User: What chemical problem does this site on a STAS/SEC14 domain-containing protein from Rhodocyclales pose for a nanobody?

Target: MKFPAHGSAHIHREGQFLIAEIGGPWNAELIHYYRELMAEQVPAVAAQGPWGLILEIRGAALCPPEAVEGIRRGVVEHASNWRRICTAYVIAPDVEGYGVTDRVWRGIYAGIMPFDIFEHMADAREWTQRHLDAPPPA

Starting nanobody: EVQLVESGGGLVQPGGSLRLSCAASDYSLSDFGIGWYRQAPGKGREFVAAITDLGEAYYADSVKGRFTISRDNSKNTVYLQMNSLRAEDTAVYYCAAQDYRDTDKMYWGQGTQVTVSS

Model: The nanobody must cover a largely nonpolar loop, target A110 to P114, and meet its exposed backbone while accommodating charged neighbors such as R72, R106 and D116. Numbering is sequential along each chain, not an antibody scheme. All structures and binding effects here are computed; no binder has been made or tested.

User: Does A50G in the nanobody weaken or strengthen binding?

Model: It strengthens predicted binding and is carried forward. In CDR2, A50 only grazes target G111 and I112, and glycine makes no lasting contact. Binder Y58 trades its hydrogen bond to target R72 for one to the A110 backbone and settles against I112. Removing the methyl may let neighbors fit the loop more closely.

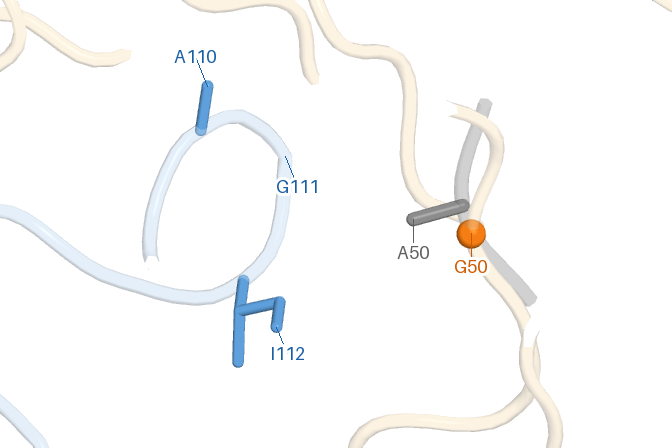
A50G near target A110, G111 and I112, with the old side chain gray, the new orange and target residues blue. In every panel, a dashed line is a polar contact in that particular model; the text follows the consensus of the predictions, so the two can differ.

User: If the best design so far acquires Y58S and Y59I, which way does binding move?

Model: Sharply downward, the predictions say. In CDR2, Y58 lies against target R72, V76 and I112 and bonds to the A110 backbone, whereas serine hardly reaches that surface. Position 59 only brushes target V76 either way. Losing the ring at 58 is the likelier cause, though the edits come together.

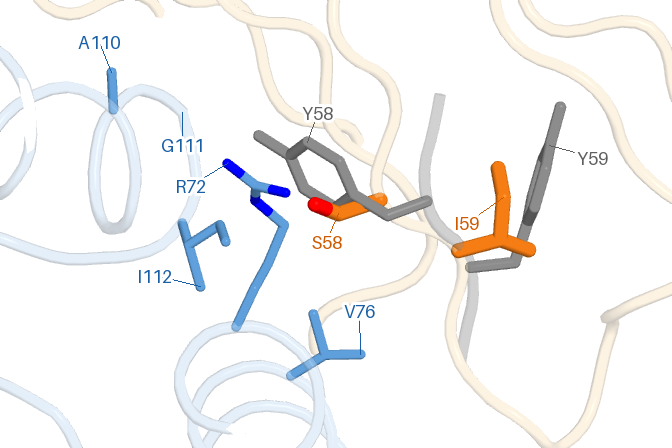
Y58S and Y59I near target R72, V76, A110 and I112.

User: In a word or two, what is the consequence of G33A with Y100L?

Model: Large improvement in predicted binding, so both edits stay. In CDR1, alanine rests against target A110, which glycine only skimmed. In CDR3, leucine also meets A110, whereas tyrosine lay against target R103. Nonpolar side chains plausibly suit this small hydrophobic spot, but neither edit can be credited alone.

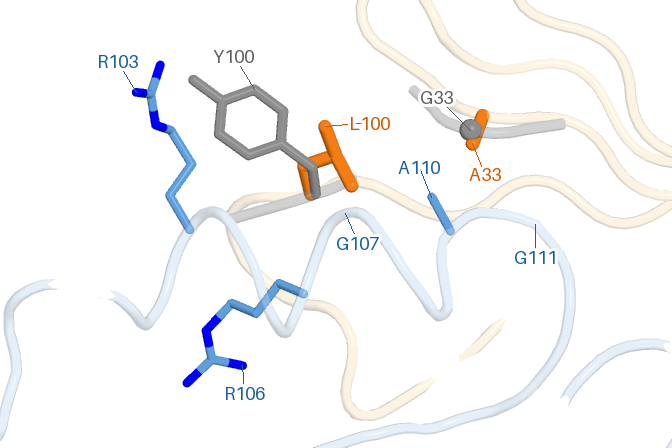
G33A and Y100L near target R103, R106, A110 and G111.

User: Does the F32Y variant bind more tightly than the best design so far?

Model: No, about as tightly in the model, and it is not kept. Neither ring at this CDR1 position stays in contact with the target, so the added hydroxyl apparently has nothing to act on.

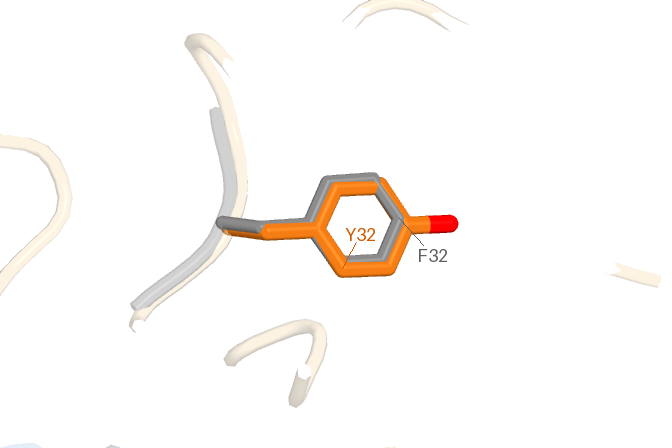
F32Y, with no target residue close enough to be drawn.

User: Is G35S with L100I bad news for binding?

Model: Yes, predicted binding falls. In CDR1, serine adds a hydrogen bond to the backbone of target G111, which glycine scarcely met. Isoleucine, however, only grazes target R106 and A110, losing leucine's fit against A110. Branching nearer the backbone may suit this spot poorly, though the serine could also carry a cost.

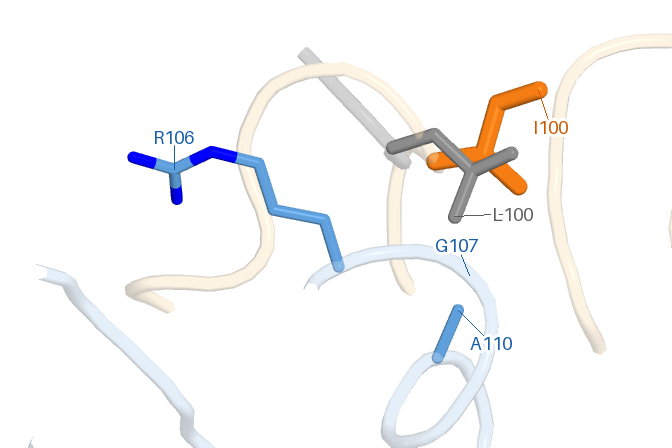
L100I near target R106, G107 and A110.

User: Would you expect Q98Y with M106Y to loosen the nanobody's hold?

Model: Yes, the modelled hold loosens greatly. In CDR3, Q98 hydrogen-bonds to the backbone of target G111 and M113, while M106 lies along G111 to P114. The tyrosines give up those contacts, with Y98 meeting target P114 and Y106 meeting H131. Rigid rings seem less able to follow the loop than these flexible side chains.

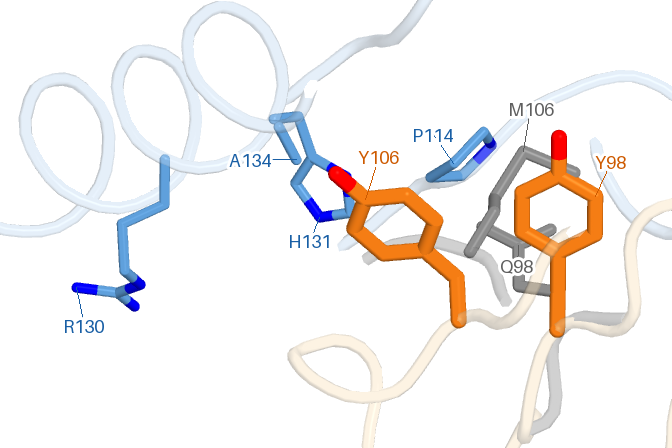
Q98Y and M106Y near target P114, R130 and H131, with the old binder laid onto the new pose.

User: Do I34H and M106I weaken or strengthen binding?

Model: They weaken it substantially, by prediction. Position 34 in CDR1 only brushes target G111 either way. At 106, isoleucine retains just target P114 from the stretch methionine covered. Shorter reach may be responsible, but position 34 usually points into a nanobody's core, where a polar histidine could also do harm.

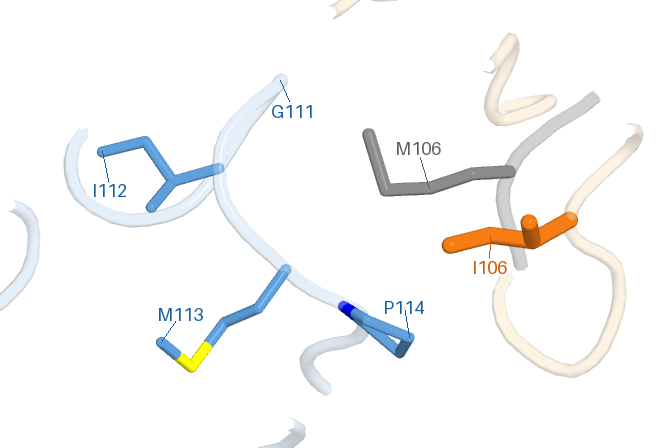
M106I near target G111, I112, M113 and P114.

User: Suppose the best design so far gains Y58L and Y59L. Where does binding go?

Model: Downward, most likely, according to the model. Leucine at 58 still meets target R72 and I112, but has no hydroxyl to bond with the A110 backbone. Position 59 remains at the fringe of target V76. Hydrophobic contact alone may not replace tyrosine, although the second edit clouds that inference.

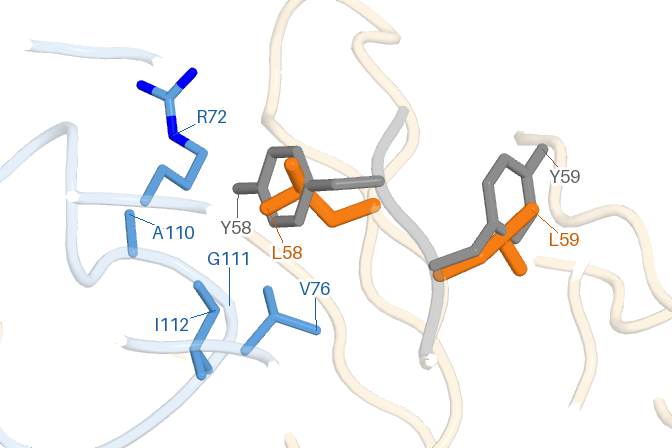
Y58L and Y59L near target R72, V76, A110 and I112.

User: How would you sum up Y59V with M106W?

Model: Decline, as computed. Valine, like the tyrosine before it, hardly reaches target V76. Tryptophan retains target G111, M113 and P114 but loses I112. Binder Q98 and T103 also lose backbone hydrogen bonds to target M113 and F115, respectively, suggesting that the bulky ring displaces CDR3.

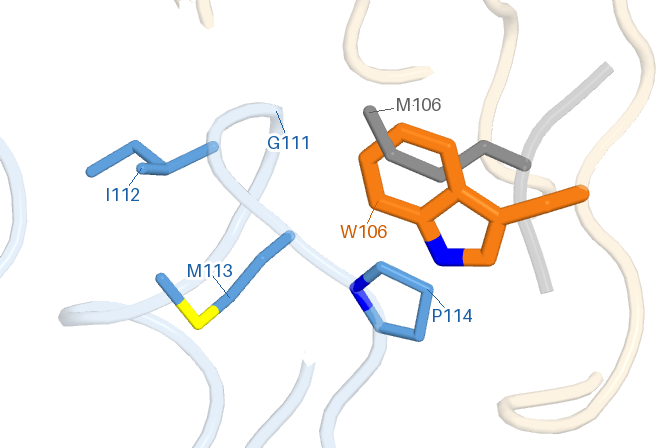
M106W near target G111, I112, M113 and P114.

User: Does Y58D alone bind more tightly than the best design so far?

Model: No, it is predicted to bind less tightly. Aspartate forms a salt bridge with target R72 and touches V76, but gives up I112 and the bond to the A110 backbone. This single edit shows that tyrosine matters here, probably because an exposed charge pair cannot repay the lost reach and packing.

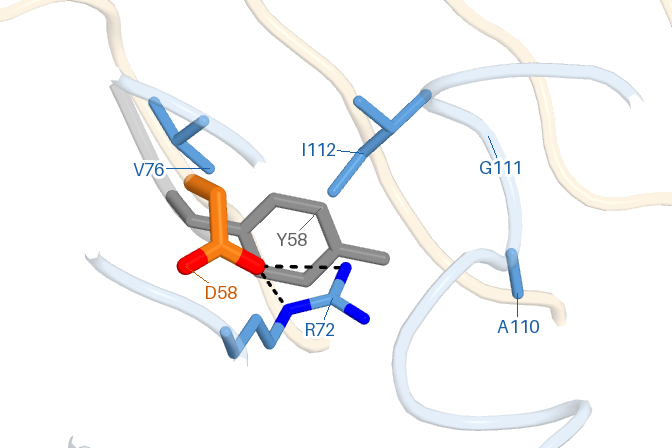
Y58D near target R72, V76, A110 and I112.

User: Is T103N bad news for the nanobody?

Model: Yes, modelled binding drops. In CDR3, threonine rests against target R106 and hydrogen-bonds both to it and to the F115 backbone. Asparagine keeps only the R106 bond. Threonine's compact, branched shape may help hold CDR3 against the target's strand.

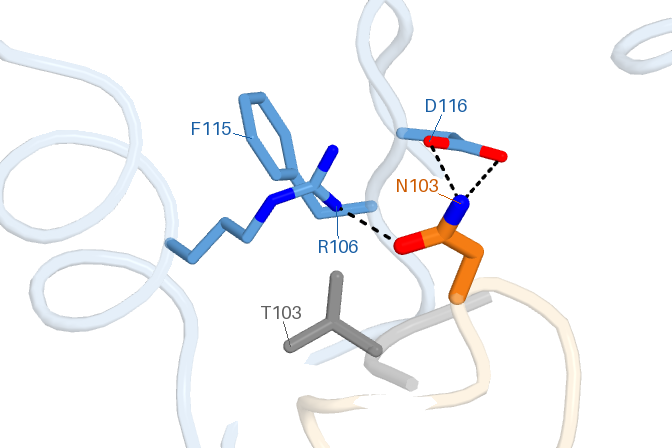
T103N near target R106, F115 and D116.

User: Should A33Q with Y58Q loosen the hold?

Model: Yes, considerably, in the prediction. Q33 still meets target A110, and Q58 still meets R72 and I112, but tyrosine's bond to the A110 backbone disappears. Binder Q98 also loses its bonds to the backbone of target G111 and M113. The glutamines may disturb how the loop is seated, though their shares cannot be separated.

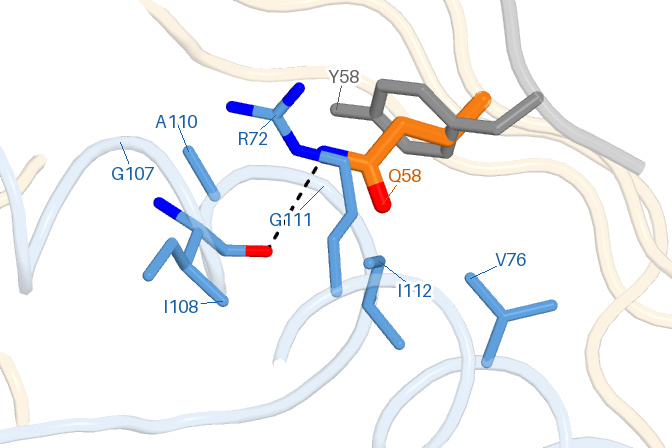
Y58Q near target R72, V76, A110 and I112.

User: Do I34V and D104W strengthen binding or weaken it?

Model: They strengthen predicted binding, and both are carried forward. Valine, like isoleucine, only skims target G111. In CDR3, D104 touched target W127 and made backbone bonds to F115 and H131, but sat near the like charge of D116. Tryptophan gives up those bonds and lies against the target helix at E126, W127 and R130. Removing the repulsion and adding a broad ring plausibly explain the gain, though I34V may contribute.

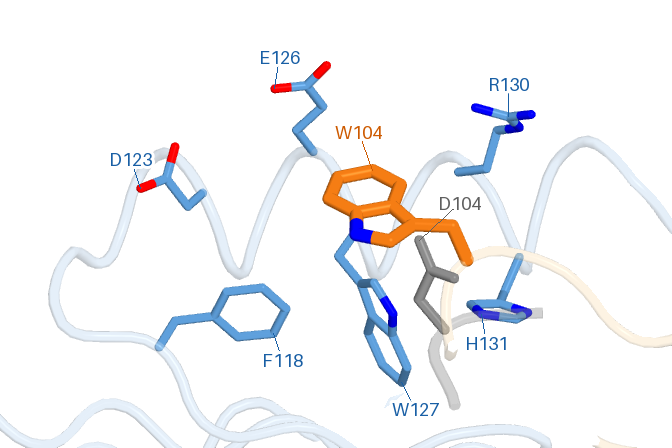
D104W near target E126, W127, R130 and H131, with the old binder laid onto the new pose.

User: If the best design so far takes on A33F and I51V, which way does binding move?

Model: Steeply downward, the model suggests. Alanine now only grazes target G111, while phenylalanine presses against A110 and G111. In CDR2, valine loses isoleucine's faint contact with G111. The pose shifts, with framework Y37 moving its hydrogen bond from the backbone of target I112 to G111, and framework F47 leaving target V76. The large ring may push the nanobody out of place.

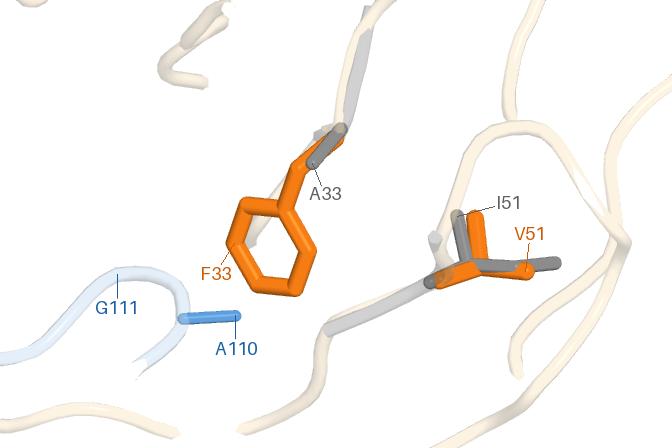
A33F and I51V near target A110 and G111, with the old binder laid onto the new pose.

User: Briefly, what is the consequence of Q98W with T103W?

Model: Severe decline in predicted binding. Beforehand, Q98 rests against target P114, and T103 hydrogen-bonds to target D116, W127 and H131. The variant cannot be placed reliably, so its contacts offer no explanation. Crowding by the tryptophans is only a guess.

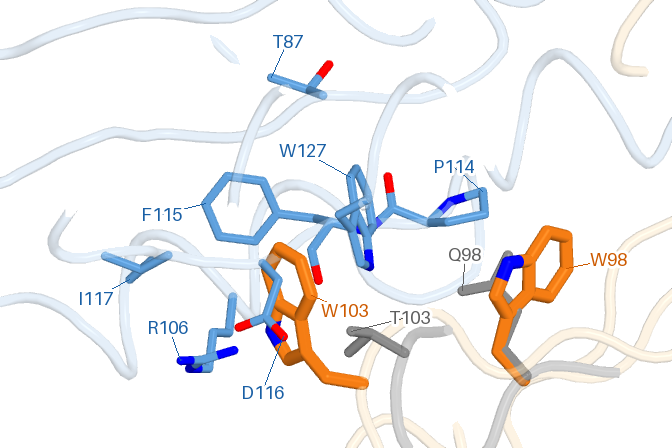
Q98W and T103W near target P114, F115, D116 and W127, with the variant laid onto the earlier design's pose.

User: Which design comes out best overall, and what does this target want?

Model: The best carries G33A, I34V, A50G, Y100L and D104W. It is predicted to bind far better than the start, with a confidently modelled interface.

Final nanobody: EVQLVESGGGLVQPGGSLRLSCAASDYSLSDFAVGWYRQAPGKGREFVAGITDLGEAYYADSVKGRFTISRDNSKNTVYLQMNSLRAEDTAVYYCAAQDLRDTWKMYWGQGTQVTVSS

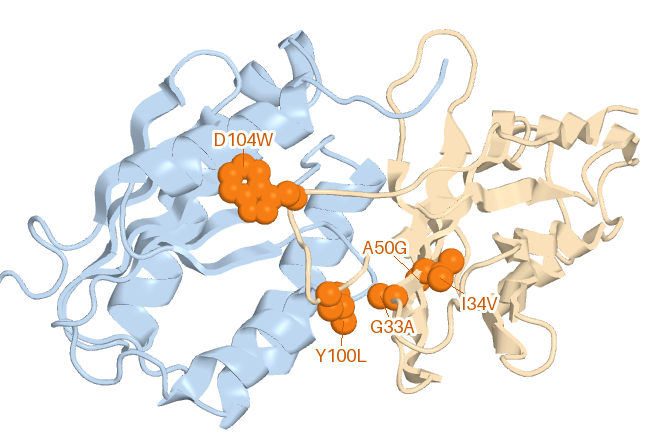
The final complex, with the target pale blue, the binder pale orange and side chains that differ from the start as orange spheres.

The predictions favor a close fit around the target's A110 to P114 loop, with small binder residues at 33 and 50, leucine at 100 against A110, and flexible Q98 and M106 beside P114. They favor tyrosine at 58 across target R72 and I112, compact, polar threonine at 103, and tryptophan at 104 against target E126, W127 and R130. Framework Y37 bonds to the target's I112 backbone, while F47 covers target V76, A79, S80 and I112.

They disfavor replacing binder Y58 or T103, adding bulky rings at 33, 98 or 106, and probably placing an acid beside target D116. Apart from the choices at 50, 58 and 103, these preferences rest on paired edits and are less certain. A new hydrogen bond or salt bridge does not ensure better predicted binding when it comes at the expense of fit.